Designing a minibinder against the TRAP transporter protein DctP

The binder covers a mixed surface on DctP, a TRAP transporter substrate-binding protein from Alphaproteobacteria. This surface includes an accessible phenylalanine near an arginine, a stretch of glycines and alanines, and helices and loops bearing aromatic, polar and charged side chains.

Target sequence: MKHTLKAAFIVASTLLPASQALAQDDPIVWRMSSYAGETWGLWKNIVEPFTNRVNQLSEGRLVIEPYPVGVLAPATQNYEAVLDGTADAAMITPLYAVNEDPANTFYAGHPGGMGPETMLYWLYEGGGQDLLTEFKRDTLGLHSLVGGVVGTELWHSHKEINSVEDLKGLKFRAAGGWASILADEFGAAPVFVTGSEVYQMLDRGGVDVAEWSGPADNQIAGLQKAAKFIIGPGLHFPAGINEFIVKQETWDALPDDLKDVVTTAAKLAVFESYLQSGMQDIVAMEELKAGDNTMEVLPKEVTDAITAAGRTWAMAKAEEQAADGNDWMEKIGESYFAFQDLYADGTSYKHIDGK

The starting design, a helical minibinder of 80 residues: SLKSIIEVMRSLKAKGATAEQMEEFYMDFYMFFAFGDSDDVKELMKLAKNVVDAARNGESEEKVKELQQAFIDKAEEVDQ

The predicted pose of the binder on its target:
């Protein structure tokens, strides 16, 4: 028997009388609002594993209770819910903050931006997570942690896209900054269609092209049945994050060991969900390739044009923000684009010609 | 285009949309106008939020339809 274990007196752990248990370590409880529904991959692969891991690693000292979309707040109002105390924490996408500050685009699937692997490098080795933390702290009074990296998405199309000119006049179910870029830079016709109506609108030819999500989600939605061509990469959303947020003062009040628990659990959620969601997409693509669809890859001419259009849009918007005294989009954008180029250049050796 | 958005909201109003359908509309509408910074887009966001809140809080079908019509009216004004 270890003498030091008896000296440390683990009695506080498992063999306490009920009255000593009632003098318990008061657990910290966070009600966490999620923009995801309970049936979503994000709930199963990010929300549940993250909250379970925090409870487990903290030995019950910090309990994060997850709530699905609509229970504490609607999908787009989780920033407000945390700020006003309706929720203690949230799992969100920065896409729901881009109207407040367009600097969020770099974490929200910026068109023509970083793919998922590049984003993982940028976040953890290129300063991307530190910029996010500073940005959310200084602009919102929130502590933000990366909790997931999602992407890349696909296009489902009745038409081939073999050149930039093929985008002109296309009726494209689109969302986000991509809709603006489609219209303004490519002369396409972006169309609003709700997720539940995407299949029907695409199937009856109400749109020429639709984007929605990645391979697994689009297969569940049946989009492969609505249009012949499946086109990738969907550079409208190459990669974005999910983030966990809490008020900065709530974060600052956590003991340092609990901050380490939450930070570690968030990183594990990123790693595990990236692989789990990535495998779901790989399996879906294998099934889609075995079906009746024609798989196509966007030509370099088109992907270069999307990348250039995305950068032009972001630089113009960053100048507007800086003129109004807000340089966050400029700071993050400089880091983001410089790292995208560094990664592409530095990994070029992996693409051996003649393979 | 605002025309497709107006058509969707009219359809939801005519069907007597559920809270879940209104939450889907709001999420997709928000995502469609991501990076929109005009006062008109901000007002449309507020009007759409009012519909979702009313539907989620279990307000009467009449109240939800009134708020849906307020969204439609503003969107038609902006589309002109």
């Amino acid at each position: 028997m270890k003498h030091t274990l008896k000296a440390a007196f683990i009695v506080a752990s498992t063999l306490l009388p009920a009255s000593q248990a009632l003098a318990q370590d008061d657990p910290i409880v966070w009600r966490m609002s999620s923009y995801a529904g309970e049936t979503w991959g994000l709930w199963k692969n990010i929300v549940e594993p993250f909250t379970n891991r925090v409870n487990q690693l903290s030995e019950g000292r910090l309990v994060i209770e997850p709530y699905p979309v609509g229970v504490l707040a609607p999908a787009t109002q989780n920033y407000e819910a945390v700020l006003d105390g309706t929720a203690d924490a949230a799992m969100i996408t920065p896409l729901y903050a881009v109207n407040e500050d367009p600097a969020n685009t770099f974490y929200a699937g910026h068109p023509g931006g970083m793919g998922p692997e590049t984003m993982l490098y940028w976040l953890y080795e290129g300063g991307g997570q530190d910029l996010l933390t500073e940005f959310k702290r200084d602009t919102l009074g929130l502590h933000s942690l990366v909790g997931g990296v999602v992407g890349t998405e696909l296009w489902h199309s009745h038409k081939e896209i073999n050149s930039v000119e093929d985008l002109k006049g296309l009726k494209f179910r689109a969302a986000g900054g991509w809709a603006s870029i489609l219209a303004d830079e490519f002369g396409a016709a972006p169309v609003f269609v709700t997720g539940s109506e995407v299949y029907q609108m695409l199937d009856r030819g109400g749109v020429d092209v639709a984007e929605w999500s990645g391979p697994a989600d689009n297969q569940i939605a049946g989009l492969q049945k609505a249009a012949k061509f499946i086109i990738g990469p969907g550079l409208h959303f190459p990669a974005g994050i999910n983030e966990f947020i809490v008020k900065q003062e709530t974060w600052d009040a956590l003991p340092d060991d609990l901050k380490d628990v939450v930070t570690t659990a968030a990183k594990l959620a990123v790693f595990e969900s990236y692989l789990q969601s990535g495998m779901q997409d790989i399996v879906a693509m294998e099934e889609l390739k075995a079906g009746d669809n024609t798989m196509e890859v966007l030509p370099k001419e088109v992907t270069d044009a999307i990348t250039a259009a995305g950068r032009t849009w972001a630089m113009a918007k960053a100048e507007e923000q800086a003129a109004d005294g807000n340089d966050w989009m400029e700071k993050i954008g400089e880091s983001y684009f410089a790292f995208q180029d560094l990664y592409a250049d530095g990994t070029s050796y992996k693409h051996i010609d003649g393979k | 285009s605002l025309k497709s958005i107006i058509e969707v909201m009219r359809s939801l109003k005519a069907k007597g949309a559920t809270a879940e359908q209104m939450e889907e509309f709001y999420m997709d509408f928000y995502m469609f106008f991501a990076f929109g910074d005009s006062d008109d887009v901000k007002e449309l966001m507020k009007l759409a939020k009012n519909v979702v809140d009313a539907a989620r809080n279990g307000e009467s079908e009449e109240k939800v339809k009134e708020l849906q019509q307020a969204f439609i009216d503003k969107a038609e004004e902006v589309d002109q």

At the start, binder helix 2 supplies most of the interface, and the loop after it reaches target W313. Binder helix 1 lies against target F192, while helix 3 meets target P74 and Q77. All structures here are predictions, and every binding outcome is computed from them rather than measured. Each step mutates the current lead, meaning the best binder so far.

Step 1. V8Q leaves predicted affinity about the same. In binder helix 1, V8 rests against target F192. Glutamine keeps that contact and adds hydrogen bonds to the backbone of target F192 and T194. These may only repay the cost of taking water away from the amide. The starting design remains the current lead.

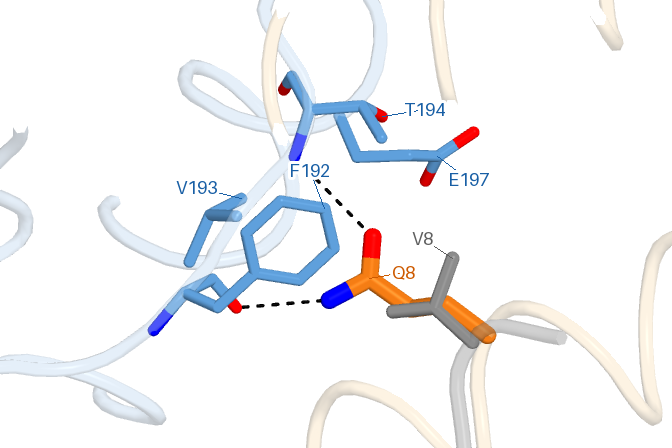
V8Q beside target F192, V193, T194 and E197, with the old side chain gray, the new one orange and target residues blue. In every panel, a dashed line is a polar contact in that particular model; the description keeps to bonds found in a majority of the models.

Step 2. F35W is computed to be neutral and is set aside. From the binder loop, F35 touches target V98, P102, T105, G176, G177 and W313. Tryptophan occupies much the same site, but loses target P102 and a backbone hydrogen bond to target N99. Binder F32 and A34 gain backbone hydrogen bonds, which may offset those losses.

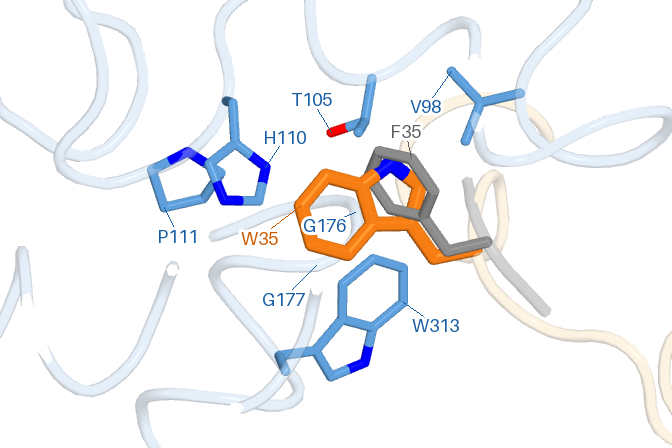
F35W with target V98, T105, H110, P111, G176, G177 and W313.

Step 3. With F35M, predicted binding is essentially unchanged, so the current lead stands. Methionine keeps the backbone bond to target N99 and still meets target V98, T105, G177 and W313, though it gives up P102 and G176. A flexible hydrophobic chain can apparently stand in for the phenyl ring.

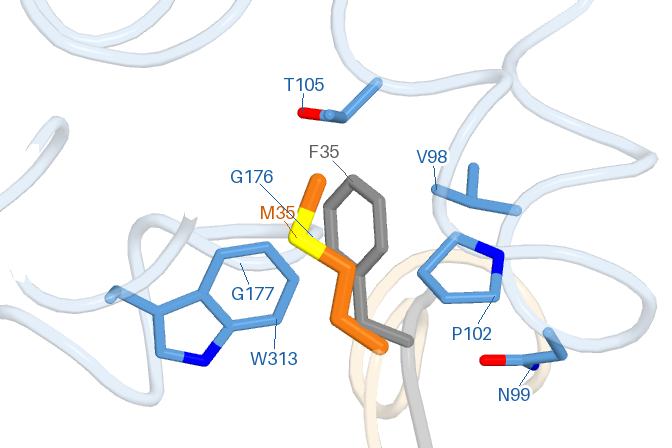
F35M among target V98, N99, P102, T105, G176, G177 and W313.

Step 4. D53N is predicted to improve binding and enters the current lead. In binder helix 3, both aspartate and asparagine only graze target Q77, so direct contact explains little. Nearby, however, binder K49 gains a salt bridge with target E80. Removing a negative charge one helical turn away may free that lysine to pair with the target.

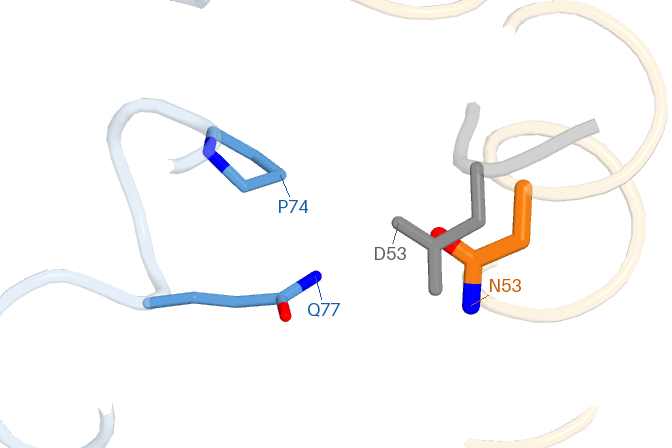
D53N near target P74 and Q77.

Step 5. V8M makes no appreciable difference to predicted affinity and is dropped. Methionine retains valine's contact with target F192 and extends to target T194 and E197. As with glutamine, extra reach from this position seems to add little.

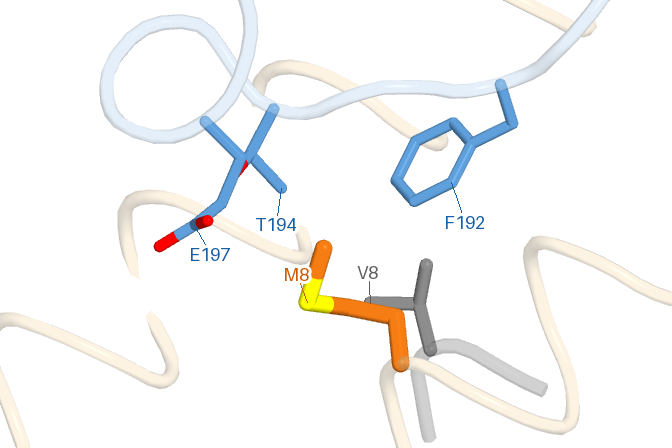
V8M alongside target F192, T194 and E197.

Step 6. M27F has a neutral computed effect, and methionine stays. This helix 2 side chain keeps its contact with target Y96 and trades target A75 for T76. Binder Y30 gains a hydrogen bond, but binder S4 loses one, and binder M31 and F32 lose contact with target Y96 and A174, respectively. The rigid ring appears to rearrange the interface without a net gain.

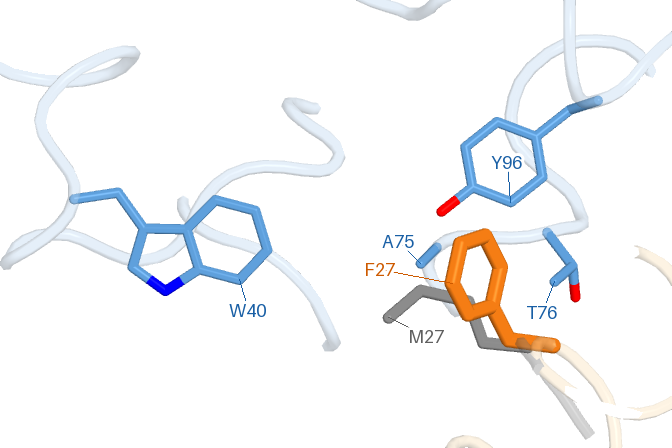
M27F with target W40, A75, T76 and Y96.

Step 7. F35W, now made in a binder carrying N53, is computed to be favorable and is kept. Phenylalanine here touches target V98, T105, G176, G177 and W313. Tryptophan retains G177 and W313 but shifts to target H110, P111 and I181, which are not among its contacts in step 2. The larger ring may fit better in this placement, although the contacts do not show why it settles differently. A neutral result on one background need not hold on another.

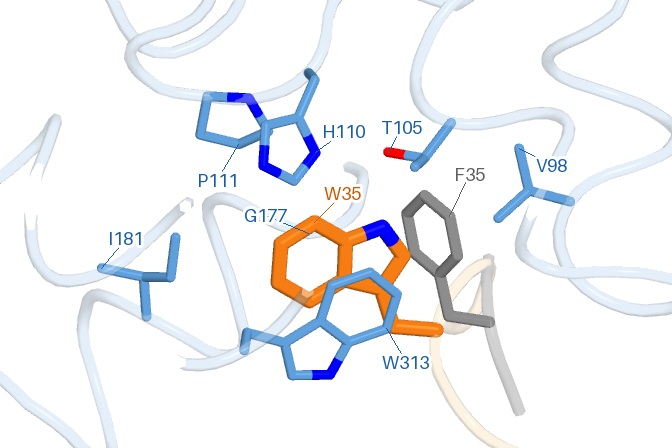
F35W amid target V98, T105, H110, P111, G177, I181 and W313.

Step 8. Predicted affinity is lower with I5F, which is discarded. Either side chain touches target F192, but with phenylalanine binder S4 loses its hydrogen bond to that residue's backbone and binder V8 loses contact with it. Binder E24 also parts from target T194. The bulky ring probably crowds this patch, outweighing new hydrogen bonds from binder Y30 to the target backbone.

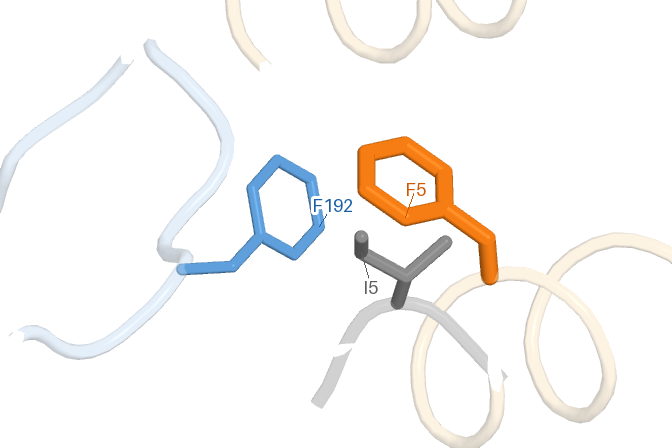
I5F next to target F192.

Step 9. N53F is predicted to impair binding, so asparagine stays. In the current lead, binder N53 now forms a hydrogen bond with target Q77. Phenylalanine cannot make that bond and leans on target P74 instead, a nonpolar contact that seems a poor substitute.

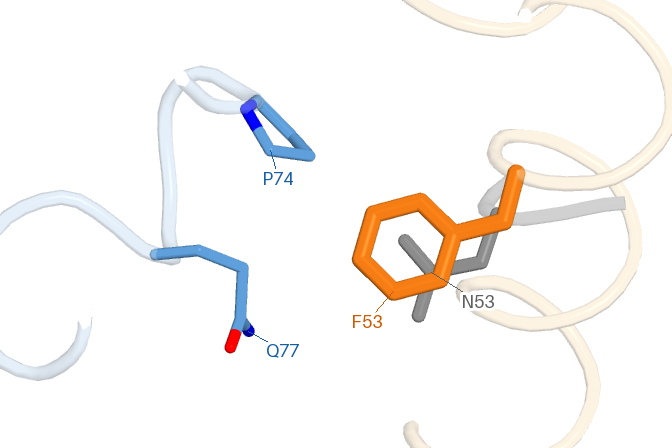
N53F with target P74 and Q77.

Step 10. Y30K gives much higher predicted affinity and joins the current lead. Like tyrosine, lysine lies against target Y96 and hydrogen-bonds to its backbone. It also exchanges contact with target N99 for T76 and forms a salt bridge with target E100. That charge pair is the likeliest source of the gain, which comes even though binder G36 loses its backbone bond to target N99. Lysine suits such a site because its hydrocarbon stem can cover a ring while its tip reaches an acid.

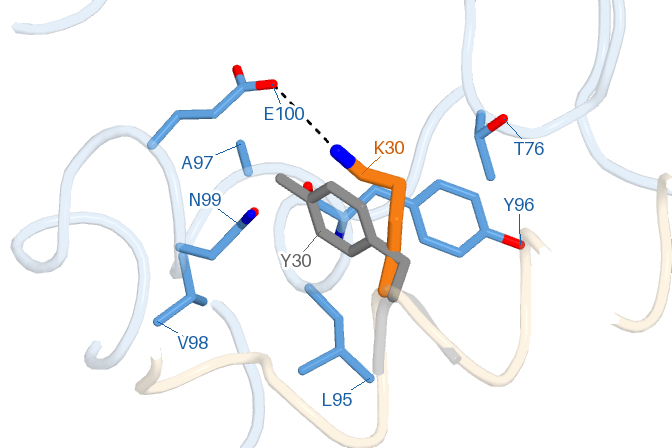
Y30K with target T76 and the stretch from L95 to E100.

Step 11. I5V+G36D is computed to be favorable, and both mutations are carried forward. Binder V5 touches target F192 just as isoleucine does, and binder D36, like glycine, only brushes target N99. The contacts do not explain the gain, and neither mutation can be credited alone.

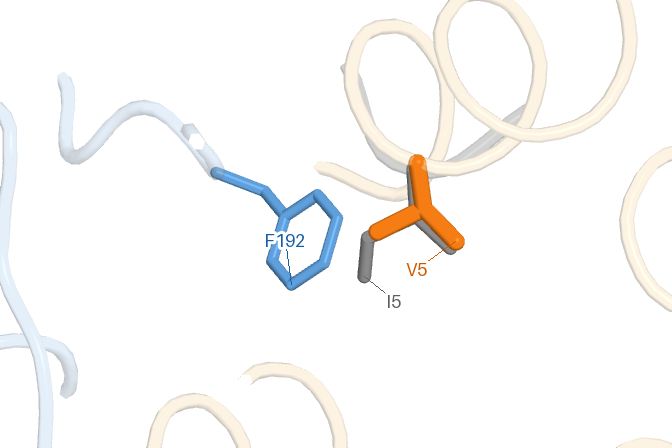
I5V beside target F192.

Step 12. E24D+N53Y lowers predicted affinity, and neither mutation is kept. Binder E24 touches target T194 and hydrogen-bonds to the side chain and backbone of target S196, whereas the shorter aspartate makes no lasting contact. Tyrosine preserves the hydrogen bond to target Q77. Elsewhere, binder D28 loses its salt bridge with target R173, and binder V52 leaves target P74. Lost reach at position 24 is a plausible cause, but the tyrosine's bulk may also contribute.

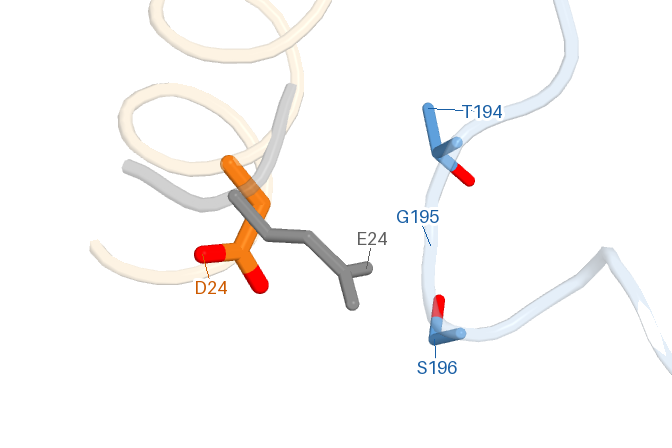
E24D near target T194, G195 and S196.

Step 13. F25I is computed to be strongly unfavorable and is rejected. Binder F25 sits against target F192, while isoleucine meets target T194 instead. Binder E24 loses its close fit with target T194 and S196, and the salt bridge from binder D28 to target R173 disappears. The aromatic contact may therefore position this whole part of helix 2.

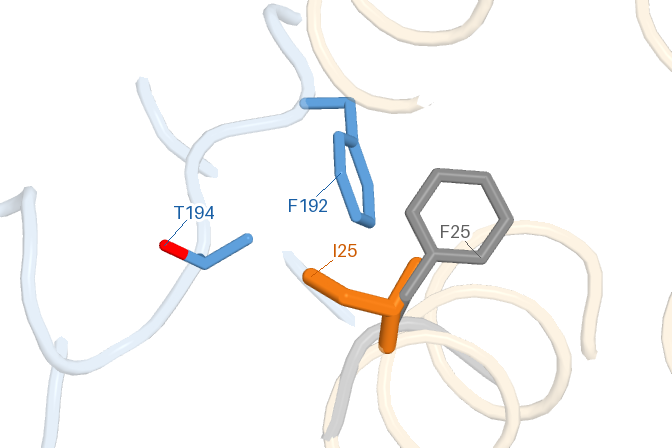
F25I with target F192 and T194.

Step 14. K49E leaves predicted binding about level, and the current lead is unchanged. Binder K49 touches target Q77 and pairs with target E80. Glutamate puts a like charge near E80, but keeps the Q77 contact and adds a hydrogen bond there. That bond may compensate, or the salt bridge may be worth little, which cautions against attributing step 4 to it alone.

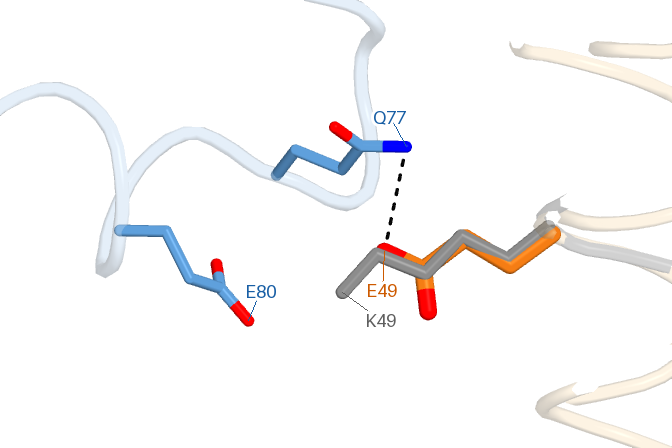
K49E beside target Q77 and E80.

The best design overall comes from step 11 and carries I5V+Y30K+F35W+G36D+D53N. Its predicted affinity is far higher than that of the start, and its interface is modelled with confidence.

Final sequence: SLKSVIEVMRSLKAKGATAEQMEEFYMDFKMFFAWDDSDDVKELMKLAKNVVNAARNGESEEKVKELQQAFIDKAEEVDQ

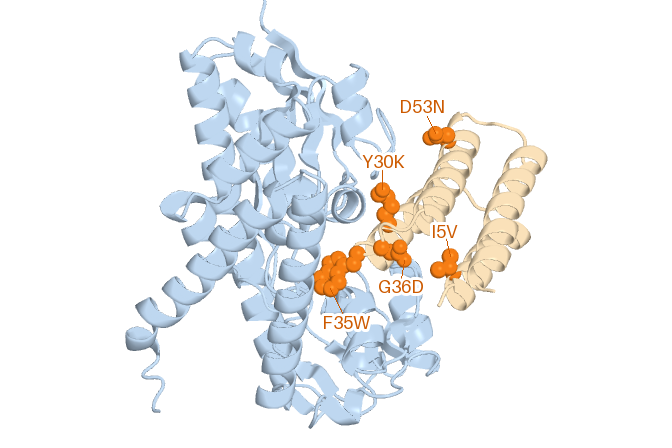
The final complex, with the target pale blue, the binder pale orange and side chains that differ from the start shown as orange spheres.

The predictions favor a binder that surrounds target F192 with hydrophobic side chains, including aromatic F25, F29 and F32 and a compact residue such as valine at position 5. Beside these, they favor binder E24 reaching target S196 and binder D28 pairing with target R173, though neither is tested alone. The clearest gain comes from lysine at binder position 30, facing target Y96 and E100. Tryptophan suits binder position 35 when it reaches target H110, P111 and I181, and a small neutral amide suits position 53, near target Q77.

Binder positions 8, 27 and 49 tolerate the substitutions tried, without predicted benefit. The changes to avoid are phenylalanine at 5 or 53, a shorter acid at 24 combined with tyrosine at 53, and above all isoleucine in place of the aromatic ring at 25.